# Reading a helical interface, one mutation at a time

The target is the Transketolase C-terminal domain-containing protein from Acidimicrobiia; the sequence used may be only one domain of it.

Target sequence: MPIGAPRLVREGNDVLVVSWGNGAYMSARVAERCAAEGISCAVLDVRWLAPLPIREIAACATDVGRVLVVDETRHSGGVGEAIVAGLVEHGFGGTTMRLAARDSFIPLGDAAQLVLVAEDDIADAVRRLAAG

The binder is a minibinder of 93 residues.

Starting binder sequence: HHNDEDDEAERRRLERKLEQLLQVFESLIRTFQDFLRDVERFLEAVESSDPGEEQEEANEAYLESAFQEFQTYMQVFAYVGSLIQRVEEKLAQ

Predicted complex (target, then binder):
């Protein structure tokens, strides 16, 4: 497998979920749940974040037409935005949605960890994209 | 000599691309501002606390991660900014 290439974890025709790290594993689990509902999700694990494999991501996005970028980590430093910008630059004409961790973080205490993306949030976003 | 209709179609395509990139850039600015506020709140909480050894280690891990995240923001700003600049240059022609 080439260095810098993303890994297609799951094939699907309705929605492409693009994520990395734990978000990719969460998205794969959500894809299984959504399959039971008749929604076919492809899951693309962006294994390298510098440089981002934008060309490969855009190719997968074009094949599916509906893209969800899942930025599960706390403040990825704009990686999700970079992926969306890269899709725009490559002329992706389909639908893109970005799901990201919530705005605030207070690392002292348990409440700060409640802002992370949950698998139910991913599933809801997938359902919305598939319906649209 | 270009077709006037082809030139206008290309210009509209570039204008749509620019609008989308500017929307991404605005999102990036807001996300970065939220990040900076979180770091500020963290530093205020640390200054007002008397942390034990476990919390002090967690604080150091947060700061290391925040520094790397800041560097990533700078790289992403440069990337998205360069895309915007290229579209703006094409539109100026």
């Amino acid at each position: 497998m080439p260095i810098g290439a993303p890994r297609l974890v799951r094939e699907g025709n309705d929605v492409l979920v693009v994520s990395w790290g734990n978000g990719a594993y969460m998205s794969a689990r959500v894809a299984e749940r959504c399959a039971a509902e008749g929604i076919s999700c492809a899951v693309l694990d962006v294994r390298w974040l510098a440089p981002l494999p934008i060309r490969e991501i855009a190719a997968c996005a074009t094949d599916v037409g509906r893209v969800l970028v899942v930025d599960e980590t706390r403040h990825s430093g704009g990686v999700g935005e970079a992926i969306v910008a890269g899709l725009v630059e490559h002329g992706f004409g389909g639908t893109t949605m970005r799901l990201a961790a919530r705005d605030s973080f207070i690392p002292l205490g348990d409440a700060a960890q409640l802002v992370l993306v949950a698998e139910d949030d991913i599933a809801d976003a997938v359902r919305r994209l598939a319906a649209g | 000599h270009h077709n006037d209709e082809d030139d206008e179609a290309e210009r509209r395509r570039l204008e749509r691309k620019l609008e989308q990139l500017l929307q991404v850039f605005e999102s990036l600015i807001r996300t970065f501002q939220d990040f900076l506020r979180d770091v500020e709140r963290f530093l205020e909480a640390v200054e007002s606390s008397d942390p034990g050894e476990e919390q002090e280690e967690a604080n150091e891990a947060y700061l290391e991660s925040a520094f790397q995240e800041f560097q990533t923001y700078m790289q992403v700003f440069a990337y998205v900014g360069s895309l915007i600049q290229r579209v703006e240059e094409k539109l100026a022609q």

Every structure and every change in binding described here is a computational model's prediction, not an observation, so whether any of these designs really binds is unknown.

## The site

Two binder helices lie against the target. Helix 1 places Leu21, Val24 and Leu28 along a target helix that includes Glu81, Ala85 and Val88, while Ser27 hydrogen-bonds to target Glu81 and Arg98. Further along, binder Asp34 sits close to target Asp103, a pairing of like charges. Helix 2 covers the target loop at Gly77 and Gly78, where Tyr73 forms a backbone-to-backbone hydrogen bond with Gly77. Each round below changes two binder residues in the parent sequence, the best design so far.

## Mid-helix 1 and the His75 loop

Here p.Ser27Gly with p.Leu28Ser is examined. In the parent sequence, Ser27 hydrogen-bonds to target Glu81 and Arg98, and Leu28 rests on Glu81. Binding to the target is predicted to be greatly diminished by the pair, and the parent sequence stays. The model no longer places either residue reliably. A likely reason is that Gly has no side chain to bond with and Ser is much smaller than Leu.

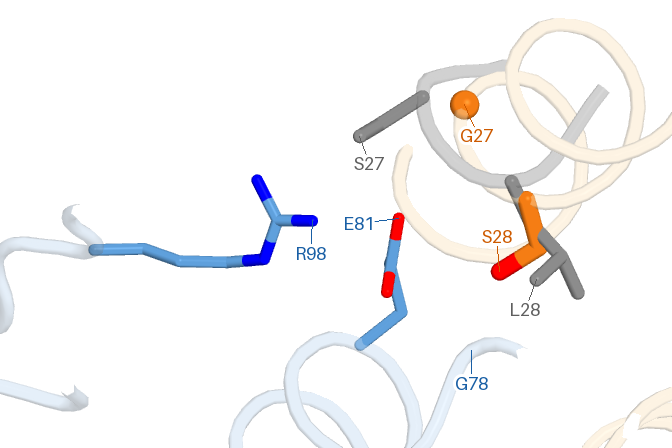
p.Ser27Gly and p.Leu28Ser near target Gly78, Glu81 and Arg98; the old side chains are gray, the new ones orange and the target's residues blue. These views use one predicted model apiece and draw its polar contacts as dashes; the discussion ignores those that don't recur across predictions.

The next round combines p.Gln55Val and p.Glu69Asp, both on helix 2. Gln55 lies against target Leu108, and Glu69 against His75 and Gly77. The double variant is annotated, by prediction, as affinity-preserving, and the parent sequence is kept. Val55 has no lasting contact, and Asp69 only grazes His75, Ser76 and Gly77. Presumably the shorter acid reaches less far, at little cost.

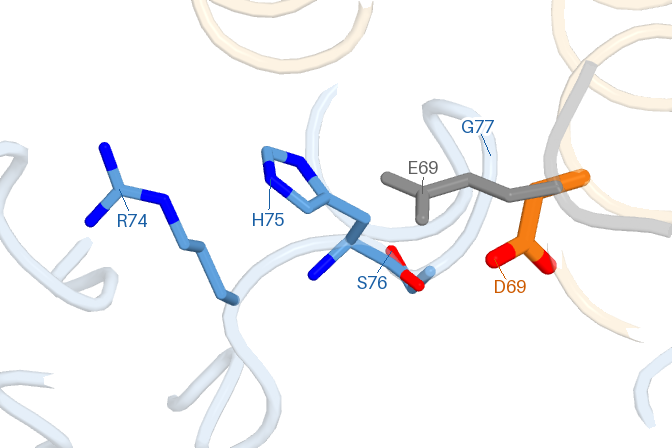
p.Glu69Asp near target Arg74, His75, Ser76 and Gly77.

Now p.Leu28Gln is paired with p.Asp38Asn. Leu28 covers target Glu81, and Asp38 touches Ser104. The thing to know about this pair is that it is expected to weaken the interaction with the target severely; the parent sequence stands. Gln28 still lies on Glu81, and Asn38 gains a hydrogen bond to Asp103, but Ser27 loses its bond to Glu81. Swapping a greasy side chain for a polar one at 28 may be the cost, though the two mutations are not separated.

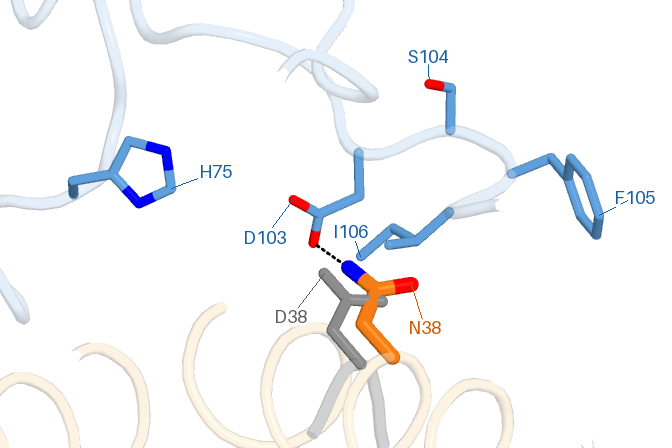
p.Asp38Asn near target His75, Asp103, Ser104, Phe105 and Ile106.

Here p.Lys17Arg and p.Glu69Asp are examined together. Lys17 makes only slight contact with target Val88 and Glu89, while Glu69 sits on His75 and Gly77. Binding to the target is predicted to be essentially unaffected, so the parent sequence is unchanged. Arg17 now rests on Val88, and Asp69 keeps His75 but not Gly77. Both swaps preserve charge, which may explain the small effect.

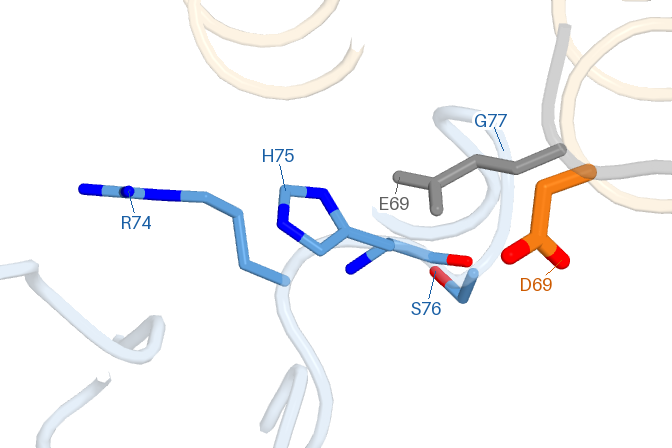
p.Glu69Asp near target Arg74, His75, Ser76 and Gly77.

The following round joins p.Leu28Tyr to p.Val46Phe. Leu28 lies over target Glu81; Val46 has no steady target contact. The model annotates the double variant as strongly affinity-lowering, and the parent sequence remains. Neither new residue is placed with confidence. Tyr is bulkier than Leu and may not fit the same space, but Phe46 could also contribute.

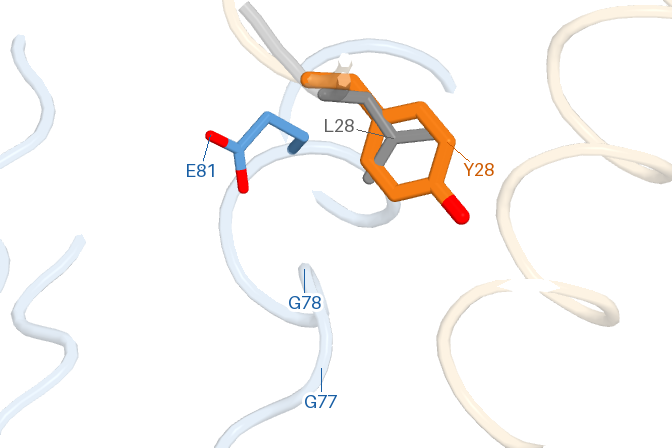
p.Leu28Tyr near target Gly77, Gly78 and Glu81.

## The Val88 edge and the Gly77–Gly78 loop

p.Lys17Met is now tried with p.Thr72Arg. Lys17 grazes target Val88 and Glu89, and Thr72 rests on Gly77. The thing to know about this pair is that it is predicted to strengthen the interaction with the target; both mutations enter the parent sequence. Met17 settles on Val88. Arg72 stays on Gly77 and adds a side-chain hydrogen bond to the backbone of Ser76. Tyr79 gains a hydrogen bond to Glu89 but leaves Ala82. Greasy contact at 17 and polar reach at 72 both look helpful, and neither can be credited alone.

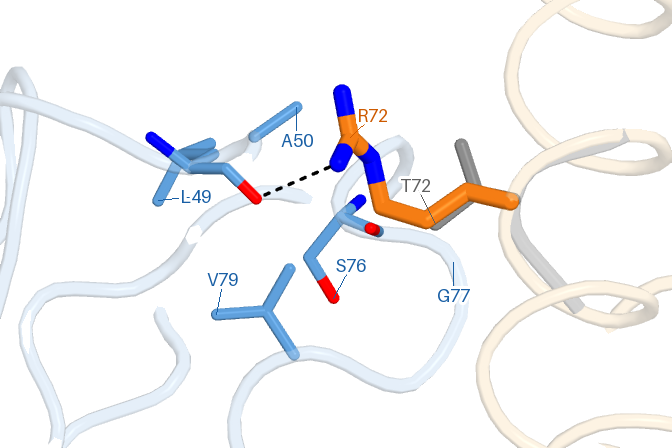
p.Thr72Arg near target Leu49, Ala50, Ser76, Gly77 and Val79.

Here p.Arg72Trp with p.Val76Met is examined. Arg72 holds the backbone of Ser76 and covers Gly77, while Val76 fits against Gly78 and Ala82. Binding to the target is predicted to be greatly diminished, so the parent sequence keeps Arg72 and Val76. The model cannot place either replacement reliably. Both trade a fitted contact for a different shape, and the added bulk of Trp is one plausible problem.

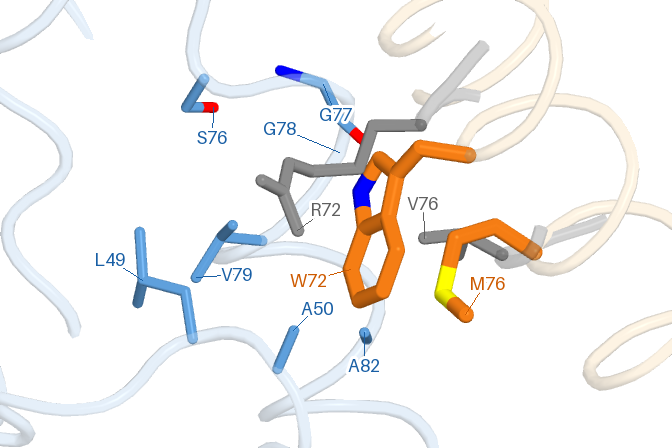
p.Arg72Trp and p.Val76Met near target Leu49, Ala50, Ser76, Gly77, Gly78, Val79 and Ala82.

## The Ala85–Val88 patch and the outer contacts

The next pair is p.Leu21Gln and p.Arg86Tyr. Leu21 packs against target Ala85 and Val88, and Arg86 forms a salt bridge with Glu89. The double variant is annotated, by prediction, as strongly affinity-lowering; the parent sequence is retained. The binder docks differently, with Gln21 at Trp48 and the backbone of Ala50, and Tyr86 at Ile3 and Trp48. Losing a greasy residue at a greasy patch probably hurts, but Tyr86 also gives up a charge pair.

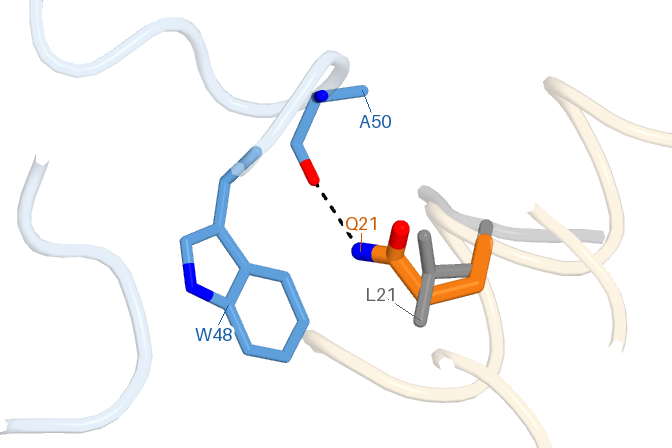
p.Leu21Gln near target Trp48 and Ala50, with the old binder laid onto the new pose.

p.Arg41Lys comes with p.Ser65Arg. Arg41 brushes target Asp103, Phe105 and Ala112, and Ser65 brushes His75. The thing to know about this pair is that the model expects it to leave the interaction with the target about as it was, and the parent sequence does not change. Lys41 touches only Ala112, lightly, and Arg65 nothing steadily. Such faint contacts probably have little to lose.

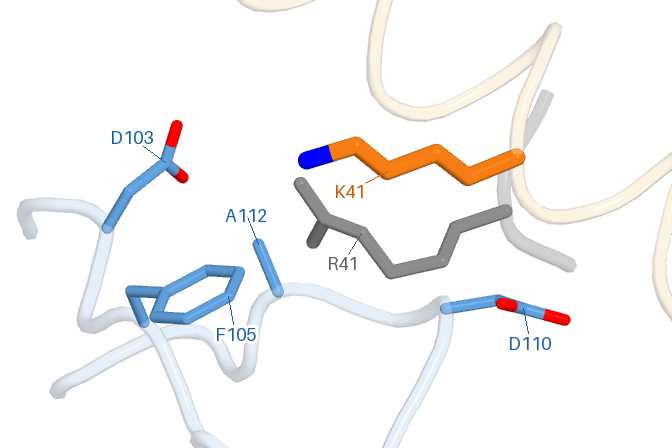
p.Arg41Lys near target Asp103, Phe105, Asp110 and Ala112.

Here p.Glu60Arg and p.Glu69Ala are examined. Glu60 has no steady target contact; Glu69 lies against His75 and Gly77. Binding to the target is predicted to be enhanced by the pair, and both mutations join the parent sequence. Ala69 still rests on His75. Elsewhere, Thr31 gains a hydrogen bond to Arg98, and Asp34 a salt bridge with Arg74. A small neutral residue evidently suits position 69 in this model, but Arg60 touches nothing, and the contacts do not show which mutation matters.

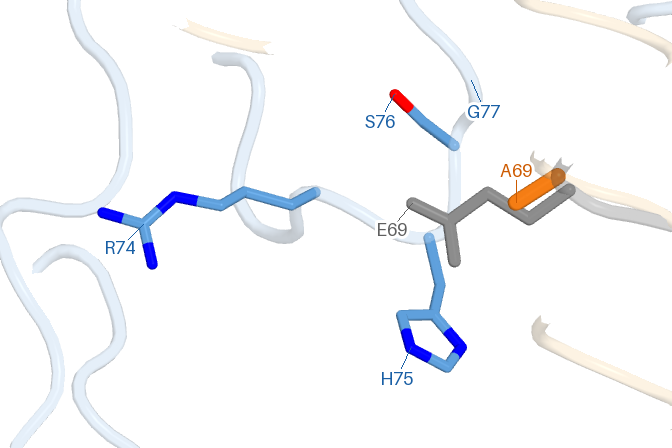
p.Glu69Ala near target Arg74, His75, Ser76 and Gly77.

## Charged partners: Glu81, Arg98, Glu89 and Arg74

p.Ser27Ala is combined with p.Tyr62Arg. Ser27 hydrogen-bonds to target Glu81 and Arg98, and Tyr62 covers His75. The model annotates the double variant as affinity-lowering, and the parent sequence holds. Ala27 barely meets its old partners, and Arg62 only skims Gly109. Asp38 gains His75, but Asp34 loses its salt bridge with Arg74. Ala cannot hydrogen-bond through its side chain, a probable part of the loss.

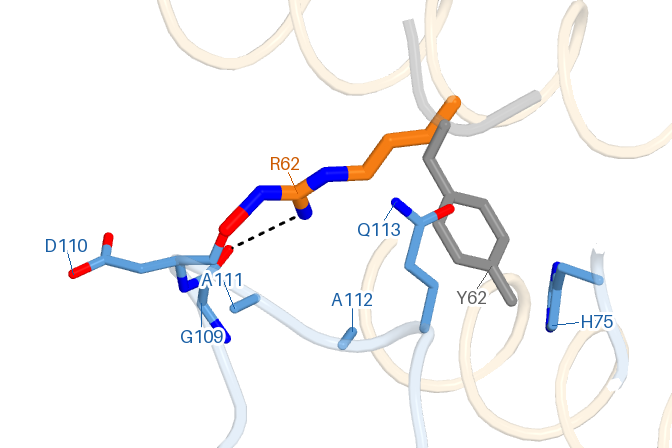
p.Tyr62Arg near target His75, Gly109, Asp110, Ala111, Ala112 and Gln113.

p.Asn3Ser is tried with p.Arg86Asn. Asn3 has no steady target contact, while Arg86 forms a salt bridge with Glu89. The thing to know about this pair is that it is predicted to leave the interaction with the target nearly alone; the parent sequence is not replaced. Asn86 makes no steady contact, and the bonds from Arg37 to Asp103 and from Tyr79 to Glu89 also vanish. The contacts do not explain why these losses cost so little.

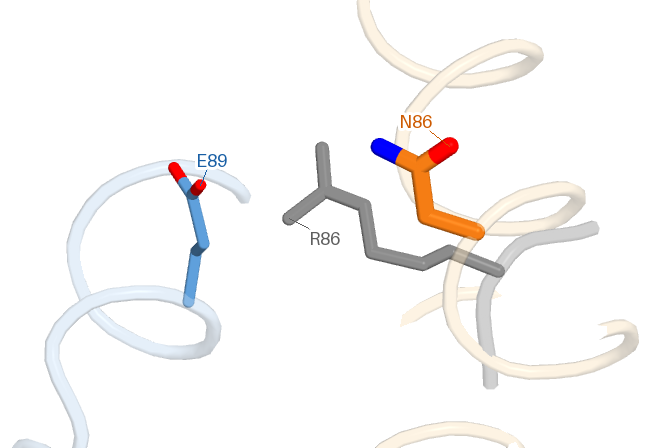
p.Arg86Asn near target Glu89.

Here p.Gln20His and p.Asp38Pro are examined. Gln20 sits on target Val88; Asp38 forms a salt bridge with Arg74 and touches Ile106. Binding to the target is predicted to be greatly diminished, so the parent sequence survives. His20 keeps Val88, whereas Pro38 moves to Asp103 and Phe105, and Phe35 leaves Arg74. Pro carries no charge to pair with Arg74, which makes position 38 the likelier source of trouble.

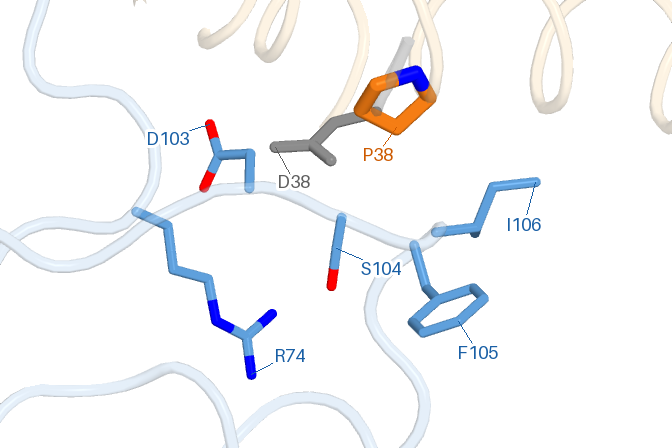
p.Asp38Pro near target Arg74, Asp103, Ser104, Phe105 and Ile106.

## The Gly77 backbone, Arg98 and Glu89

The next round unites p.Tyr73Glu and p.Tyr79Ile. Tyr73 bonds through its side chain to the backbone of Arg74, pairs backbone to backbone with Gly77, and covers Gly77 and Gly78. Tyr79 hydrogen-bonds to Glu89. The double variant is annotated, by prediction, as strongly affinity-lowering; the parent sequence stays. Glu73 keeps Gly77 but loses Arg74 and Gly78, and Ile79 has no steady contact. Replacing a broad aromatic ring with a charged chain is a plausible cause at 73.

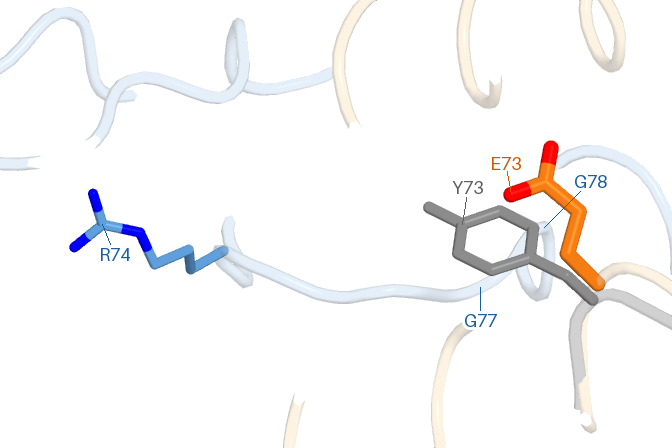
p.Tyr73Glu near target Arg74, Gly77 and Gly78.

p.Ser27Asp is paired with p.Arg41Glu. Ser27 bonds to target Glu81 and Arg98; Arg41 has no steady target contact. The thing to know about this pair is that the model sees the interaction with the target as roughly unchanged, and the parent sequence is kept. Asp27 forms a salt bridge with Arg98 but gives up Glu81, and Glu41 just reaches Ser104. The new opposite-charge pair may offset the lost hydrogen bonds.

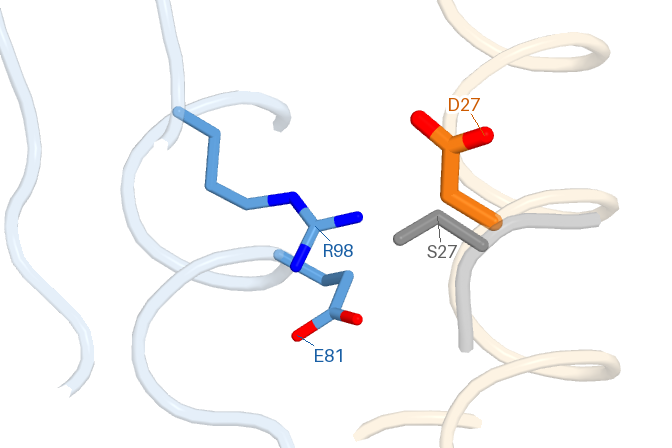
p.Ser27Asp near target Glu81 and Arg98.

Here p.Gln20Trp with p.Arg72Gln is examined. Gln20 rests on target Val88; Arg72 bonds to the backbone of Ser76 and covers Gly77. Binding to the target is predicted to be greatly diminished, and the parent sequence stands. The binder shifts, neither new residue holds a steady contact, and the salt bridges of Asp34 and Arg37 disappear. Trp is far bulkier than Gln and may not fit, while Gln72 lacks Arg's charge and length.

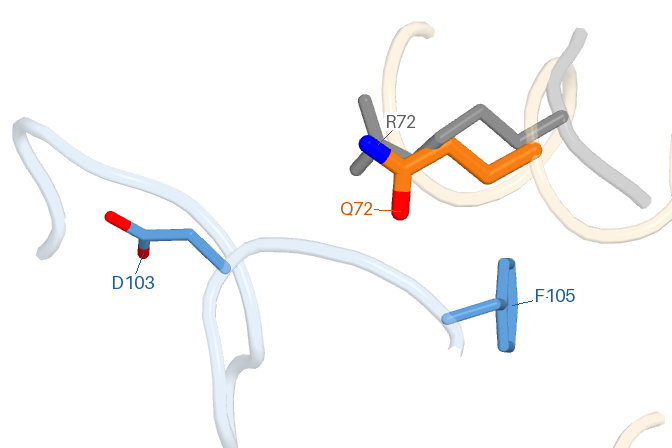
p.Arg72Gln near target Asp103 and Phe105, with the old binder laid onto the new pose.

p.Phe35His is joined with p.Tyr79Leu. Phe35 packs against target Arg74 and His75, and Tyr79 hydrogen-bonds to Glu89. The model annotates the double variant as affinity-lowering, so the parent sequence is retained. His35 and Leu79 make only weak contacts, with His75 and Ala82, and Tyr73 loses its bond to the backbone of Arg74. Leu cannot hydrogen-bond to Glu89 through its side chain, and His is more polar than Phe; either could contribute.

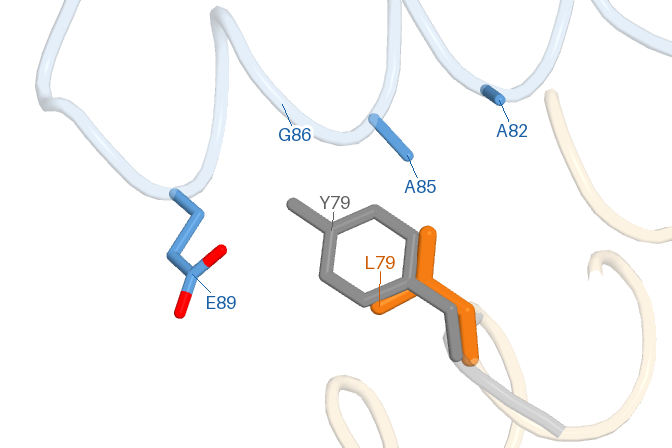
p.Tyr79Leu near target Ala82, Ala85, Gly86 and Glu89.

## The final design

The best design carries p.Lys17Met, p.Glu60Arg, p.Glu69Ala and p.Thr72Arg, and is predicted to bind far better than the starting sequence.

Final binder sequence: HHNDEDDEAERRRLERMLEQLLQVFESLIRTFQDFLRDVERFLEAVESSDPGEEQEEANRAYLESAFQAFQRYMQVFAYVGSLIQRVEEKLAQ

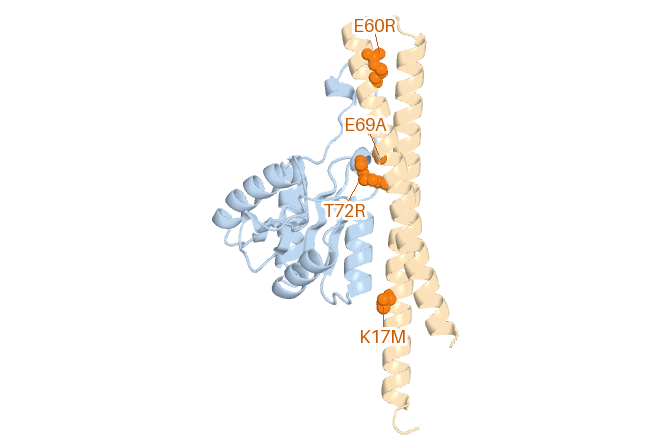
The whole final complex, with the target pale blue, the binder pale orange and the side chains that differ from the start shown as orange spheres.

## What this target wants from a binder

The predictions favor a greasy strip on helix 1. Leu21 and Leu28 should stay: every replacement tried there came with a large predicted loss, though always alongside another mutation. Met17 adds to this strip over Val88.

Position 27 wants a polar side chain that engages Arg98; Ser and Asp both serve, while Gly and Ala appear in weakened pairs. Acids at 34 and 38 suit Arg74, and Asn or Pro at 38 is best avoided, with the same caution about paired changes.

On helix 2, the loop at Ser76 and Gly77 favors Arg72, a small Ala69 and the aromatic Tyr73. Val76 fits Gly78 and Ala82. Tyr79 is worth keeping, although its bond to Glu89 can apparently be lost without harm. Positions 41 and 65 look tolerant, and Arg86 accepts Asn in one pair, but Tyr there accompanied a changed pose. Above all, the predictions warn against bulk at 20 or 72 and against polar substitutes in the greasy strip.